The nanobody covered a largely hydrophobic patch on a STAS domain-containing protein, where a stretch of loop with exposed backbone ran beside the nonpolar face of a helix.

The target sequence was: MLKISIASQSREKTVLKIEGWVSDSGVAVLERELVNHLQQAKQLLLDFTGVMAVDADGIDLLRRNRKQLQLRAGSAFIRALLSMNGLQPEN

The starting nanobody was: EVQLVESGGGLVQPGGSLRLSCVGSGRSISIYTMGWYRQAPGQEPEFLARITSGGSISYADSVKGRFTISRDLAKSTVYLQMDYLKPEDTAVYYCNAERKKTGFFAWGQGTQVTVSS

Here is the predicted structure of the unmutated complex.
């Protein structure tokens, strides 16, 4: 299950807290949220502290949007995984 | 897919032993390649051991002969037996599950192992 909540909002950047599994149907949910929030903000920071899993579709979604996303890694594994897939997480 | 929780970490003297456990819930671990990694502060994660869904086991050279991976499918649990522990083994230890068909990759929250006199 995937949960997405707004941690902060501003006209320049919105921070979304992501919890659970960025895999299977959760990828579609995340995509809809990214599209919605990018209508109102120039950049999104995705806080992956609560993410416990990803799959190939989840990684592809992040790569397609990497110019508009900043990623906060939640664990050593997610930071390493994101880096191996050409994403540069903050922290 | 599977959710993972590690346990069994702690403080141990050099030369001591620990057994880490990683319980998988939500789905049987039998379909996944299960593994162990560790990360010390300021370092990249280091692969330690892996057991495939078919039961094939591999180890990093740094721990071969000292660490043993095993699993109990009935309990949906994978273990890491760590013997002859050294101060350089101090790290947070992570269990992971992978499924190549879907690129699925999951991990637990980690368990701290500290080897100090």

Numbering runs sequentially along each chain, rather than following an antibody scheme. All structures and effects on binding described here were computed, not measured.

At the start, the binder's CDR3 and the following Trp107 lay along that loop, with Thr102, Phe105 and Trp107 making backbone hydrogen bonds to the target's Ala56, Val54 and Met52, respectively. Trp107 also nestled among the target's Val51, Met52, Ala53, Phe77, Ile78 and Leu81. Other framework residues leaned on the target's Trp21, Ala76 and Phe77, while the binder's Glu1 sat near the like-charged target Asp24.

The first step, S30N in CDR1 with S58N in CDR2, was predicted to be harmless but brought no gain. Neither position held a steady contact with the target as serine or asparagine, so the starting design remained the parent.

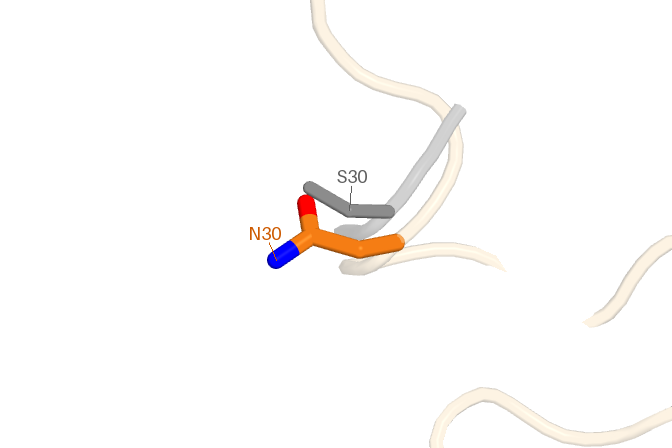
S30N, with no target residue near enough to draw; close-ups show old side chains in gray, new ones in orange and target residues in blue. Throughout, dashed lines are the polar contacts of just the one model drawn; the discussion ignores those that don't recur across predictions.

T102D with F105M, both in CDR3, ranked far worse. In the parent, both positions hydrogen-bonded to the target backbone, and Phe105 rested on the target's Leu81; the variant could not be placed reliably. A flexible methionine may have replaced the ring poorly, or the aspartate may have been unwelcome near the target's Asp55.

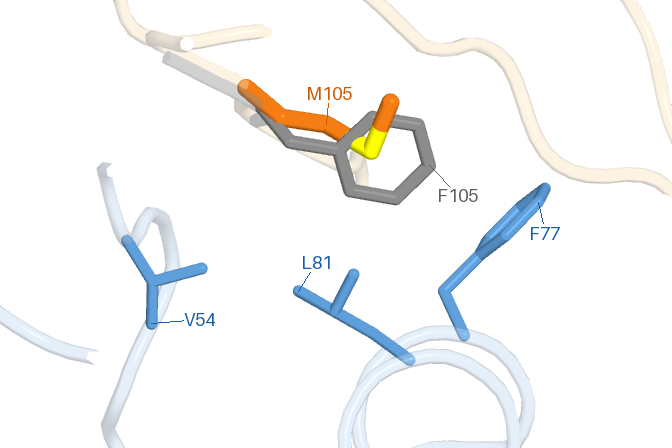
F105M laid onto the parent's pose, with target Val54, Phe77 and Leu81.

Pairing S30N with F104L ranked better, and this design became the parent. Phe104 had spread across the target's Ser23, Ala53 and Asp55, whereas leucine touched only Asp55, and the binder's Val2 gained a backbone hydrogen bond to target Trp21. Asn30 still made no steady contact, so the smaller side chain at 104 was the likelier cause, although it was not tested alone.

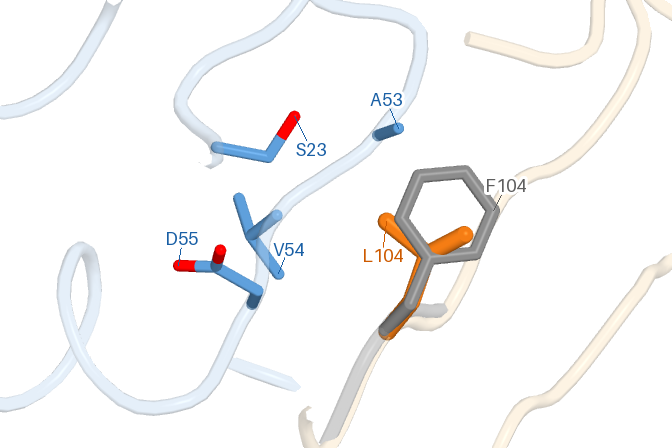
F104L beside target Ser23, Ala53, Val54 and Asp55.

The calculation strongly disfavored L104V with F105H. Leu104 had lain against the target's Asp55 and Phe105 against its Phe77, but no dependable pose emerged for the variant. Valine shortened one side chain and histidine put a polar ring by a hydrophobic helix; either could have been costly.

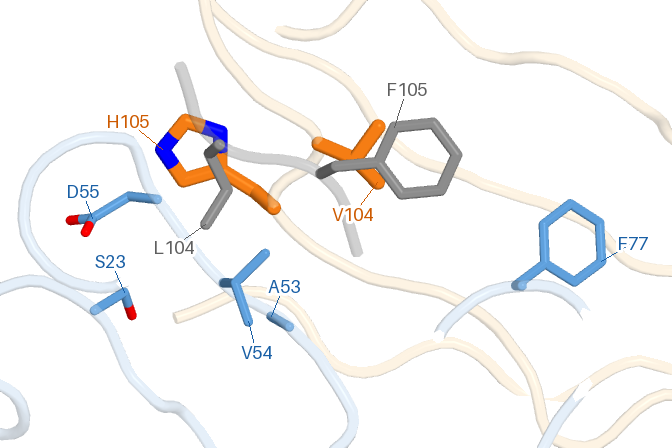
F105H and L104V laid onto the parent's pose, with target Ser23, Ala53, Val54, Asp55 and Phe77.

For G103L, F105W and A106N together, the predicted effect was strongly negative. In the parent, Gly103 only grazed target residues Val54 to Ala56, Phe105 met Phe77, and Ala106 sat against Ala53. All three replacements were larger and may have crowded the paired backbones, though the resulting placement was too uncertain to tell.

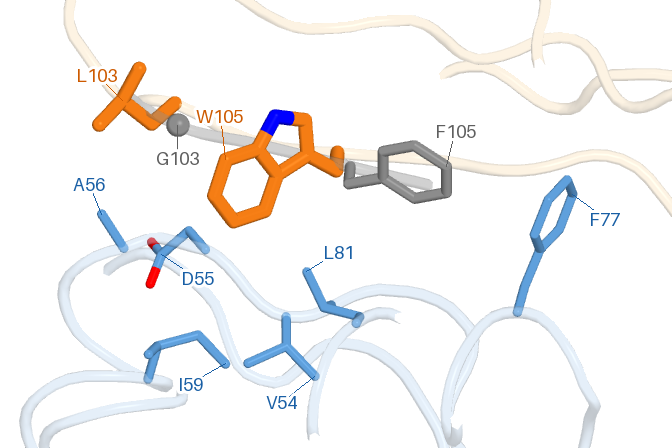
F105W and G103L among target Val54, Asp55, Ala56, Ile59, Phe77 and Leu81.

The next step combined I31P, I57T and L104F, and it ranked worse. Positions 31 and 57 stayed clear of the target. The restored phenylalanine regained the target's Ser23 and Ala53, but the binder's Glu1 and Val2 lost their hold on Trp21, and Phe105 came off Phe77. This suggested that a ring at 104 bought local contact at the expense of the wider fit, although the other mutations may have contributed.

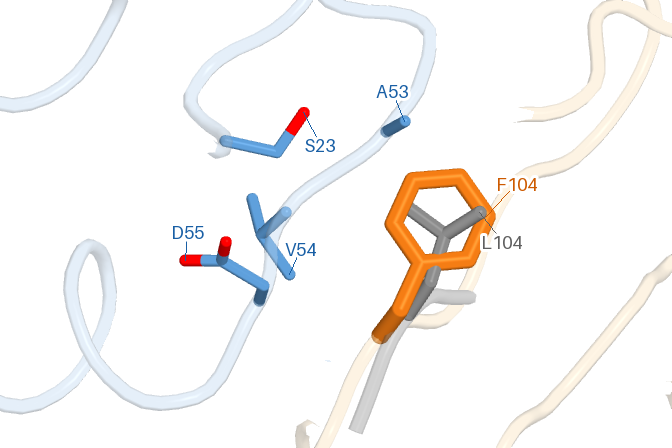
L104F beside target Ser23, Ala53, Val54 and Asp55.

T102S with G103R was favored by the calculation, and both were carried forward. Serine kept the backbone hydrogen bond to the target's Ala56, and arginine packed against that residue, which glycine had only brushed. The binder's N-terminus also shifted: Glu1 left the like-charged Asp24 and hydrogen-bonded to the backbone of target Met1. Val2 and Leu104 now packed on target Trp21, while the Val2 hydrogen bond and the Gln3 contact there were lost. Added packing and less charge repulsion could explain the gain, but neither mutation could be credited separately.

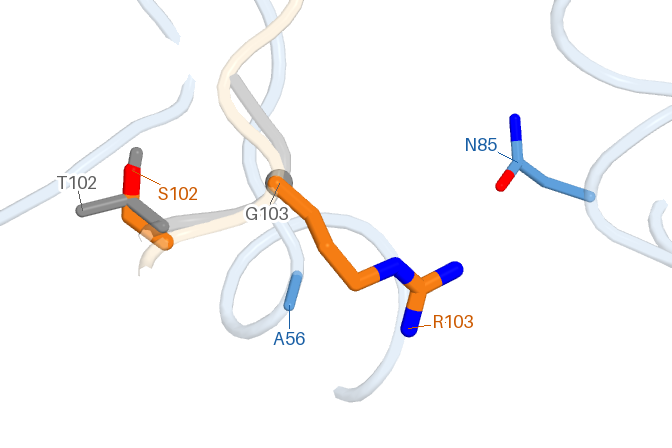
G103R and T102S with target Ala56 and Asn85.

S56G and I57T in CDR2 left the ranking about where it was. These binder positions had no lasting contact with the target before or after, and the parent was kept.

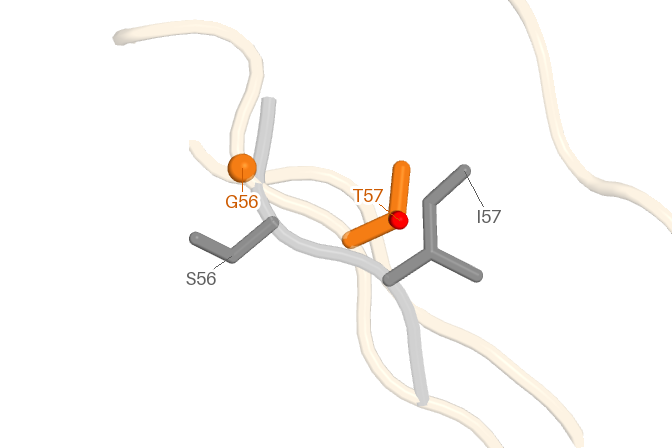
S56G and I57T, with no target residue close enough to show.

S102V, R103M and L104Y were predicted to be very harmful as a set. They replaced the residues that held the target's Ala56, Trp21 and Asp55, and the variant found no convincing pose. Tyrosine may have brought back the bulk suspected at 104, while methionine removed the positive charge at 103.

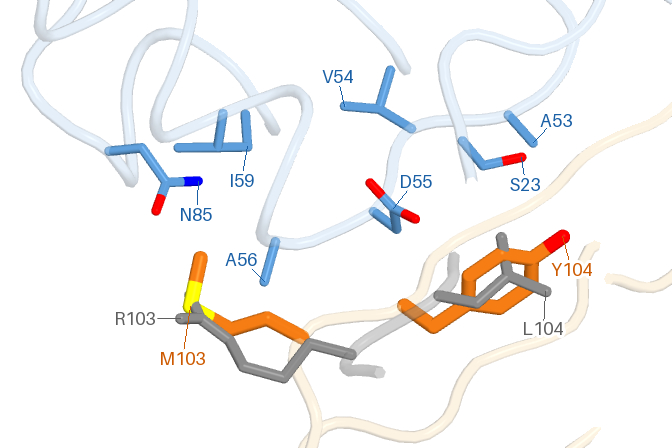
L104Y and R103M with target Ser23, Ala53, Val54, Asp55, Ala56, Ile59 and Asn85.

Combining S28T with S56G and I57T ranked far worse. None of these positions engaged the target steadily, and the one change at the interface was a regained backbone hydrogen bond from the binder's Val2 to target Trp21. Only S28T distinguished this variant from the neutral CDR2 pair, but the contacts did not explain the drop.

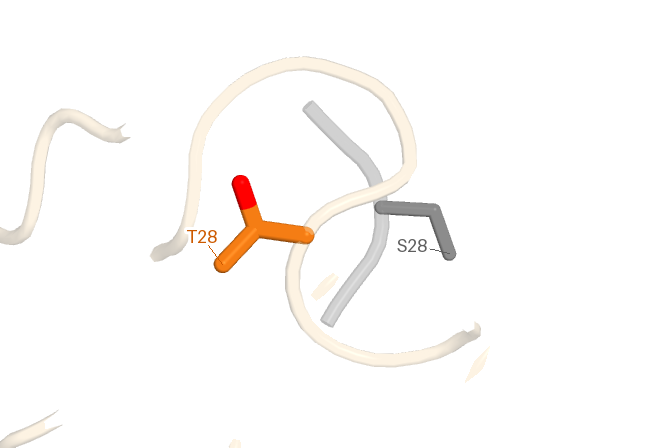
S28T, with no target residue within drawing range.

S102Y, F105Y and A106G also drew a strongly negative prediction. Phe105 had been packed against the target's Phe77 and Leu81, and Ala106 against Trp21 and Ala53. With no trustworthy pose, the cause could only be inferred: tyrosine added bulk at 102 and a hydroxyl at 105, while glycine removed a packing methyl group and made the backbone more flexible.

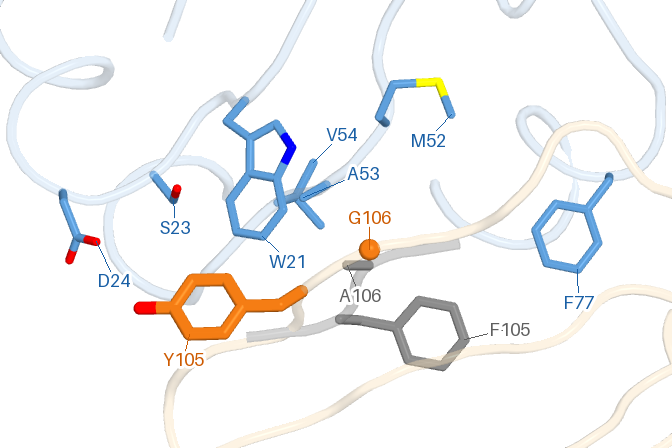
F105Y and A106G laid onto the parent's pose, with target Trp21, Ser23, Asp24, Met52, Ala53, Val54 and Phe77.

The trio R103F, L104V and F105L was heavily disfavored. The parent's contacts from these positions to the target's Ala56, Trp21, Asp55, Phe77 and Leu81 gave way to an uncertain placement. All the new side chains were hydrophobic, which suggested that nonpolar character alone was not enough here.

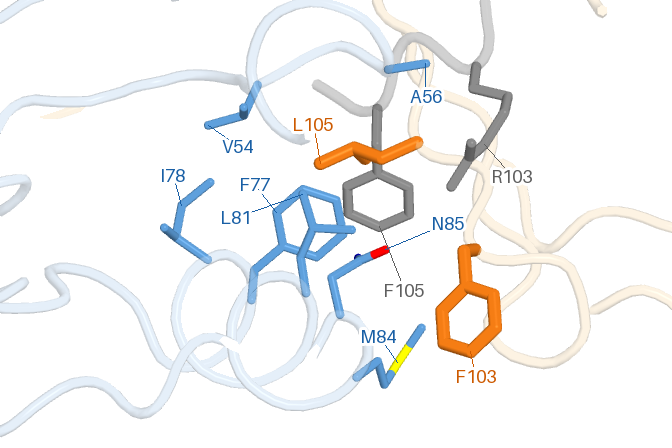
F105L and R103F near target Val54, Ala56, Phe77, Ile78, Leu81, Met84 and Asn85.

R103K with L104R ranked far below the parent. Positive charge near the target's Asp55 might seem attractive, but the variant had no reliable binding mode. Lysine may not have reproduced arginine's packing on target Ala56, and a charged residue at 104 may have been a poor substitute for leucine against Trp21.

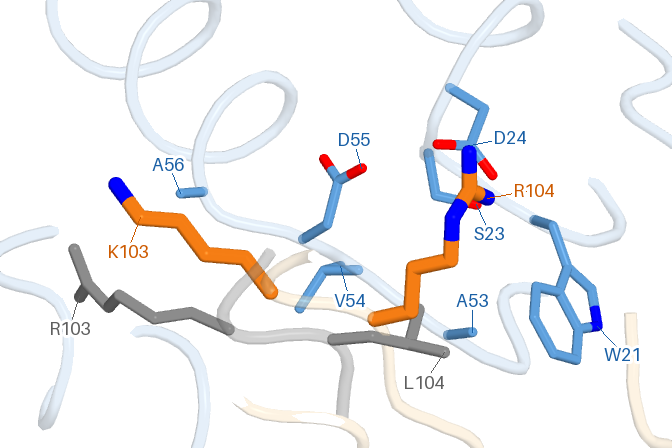
L104R and R103K laid onto the parent's pose, with target Trp21, Ser23, Asp24, Ala53, Val54, Asp55 and Ala56.

At the same positions, R103L and L104M were predicted to do great harm, again without a well-defined pose. Leucine lacked the reach and charge of the arginine beside target Ala56, and methionine lacked the branched shape that had met Trp21 and Asp55. Either difference might have mattered.

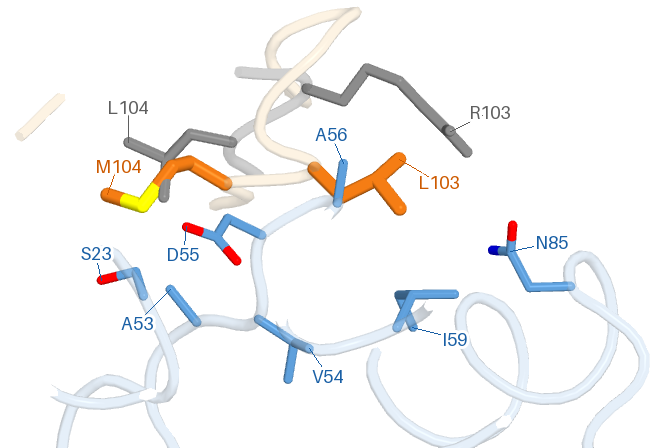
L104M and R103L with target Ser23, Ala53, Val54, Asp55, Ala56, Ile59 and Asn85.

The predicted effect of R103H with F105I was sharply negative. Histidine still touched the target's Ala56, and isoleucine kept Leu81 and the backbone bond to Val54, but it no longer reached Phe77. The binder's Val2 and Leu104 also left target Trp21, and its Gln39 lost a hydrogen bond to the backbone of Ala76. Intact backbone pairing apparently could not make up for looser contact on both flanks.

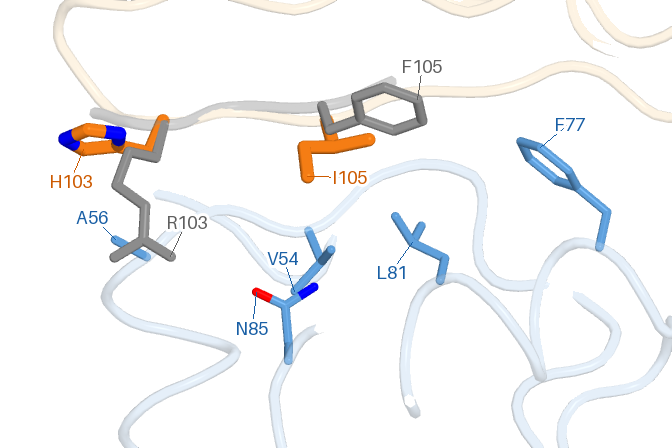
F105I and R103H with target Val54, Ala56, Phe77, Leu81 and Asn85.

S102R, R103G and F105Y together ranked much worse. Arg102 kept its backbone bond and added a salt bridge to the target's Asp24, but Gly103 gave up the packing on Ala56, and Tyr105 held Leu81 without Phe77. The binder's Glu1 moved from target Met1 back toward Asp24, and Val2 and Leu104 lost Trp21. Neither the salt bridge nor renewed contacts from the binder's Gln3 to Trp21 and Tyr37 to Phe77 appeared to compensate.

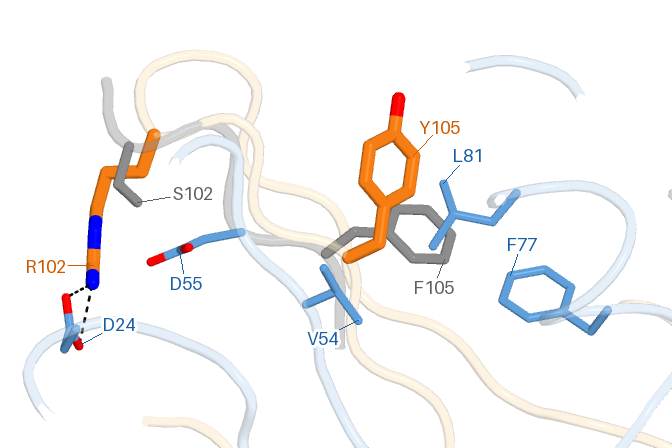
F105Y and S102R with target Asp24, Val54, Asp55, Phe77 and Leu81.

S28T, I31Y and S56G were predicted to be helpful together, and all were kept. None of these CDR1 and CDR2 positions made steady contact with the target, before or after. An indirect effect on the loops was possible, but the contacts offered no explanation, and S28T and S56G had also appeared in a much poorer variant.

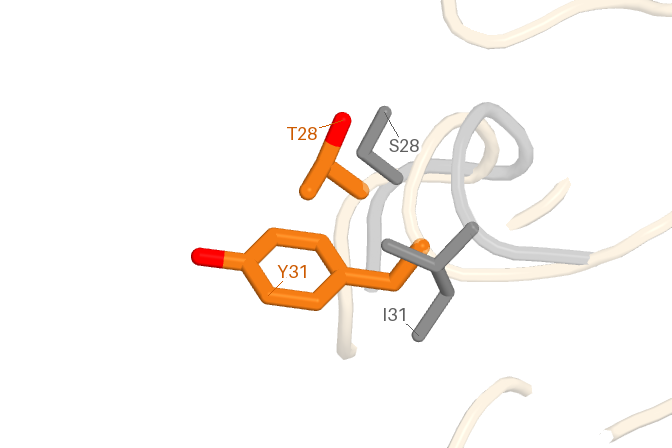
S28T and I31Y, with no target residue near enough to appear.

That design was the best of the run, ranking far better than the start, with a confidently predicted interface. It carried S28T, S30N, I31Y, S56G, T102S, G103R and F104L.

Its sequence was: EVQLVESGGGLVQPGGSLRLSCVGSGRTINYYTMGWYRQAPGQEPEFLARITSGGGISYADSVKGRFTISRDLAKSTVYLQMDYLKPEDTAVYYCNAERKKSRLFAWGQGTQVTVSS

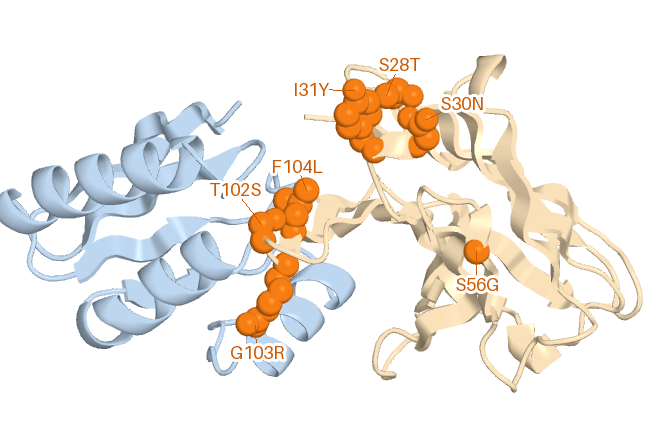
The final complex, with the target in pale blue, the binder in pale orange and side chains that differ from the start as orange spheres.

Taken together, the predictions favored a binder that paired its backbone at 102, 105 and 107 with the target's Ala56, Val54 and Met52, and packed on both sides of that segment. On the helix side, they favored Phe105 against the target's Phe77 and Leu81, alongside the deeply engaged Trp107 and the framework's Gln39, Pro45 and Tyr94, which were never varied. On the other side, they favored a medium-sized leucine at 104 and a small alanine at 106, joining Glu1 and Val2 around target Trp21. A small serine at 102 and a long arginine at 103 made the preferred pair beside target Ala56.

The predictions argued against rings at 104, bulky or charged residues at 102, and trading packing for a salt bridge. Every variant that replaced Phe105 or Ala106, or removed Arg103 once it was in place, ranked far worse, although each carried other mutations too. CDR1 and CDR2 shifted the ranking without steady contact, so they offered no clear side-chain rule.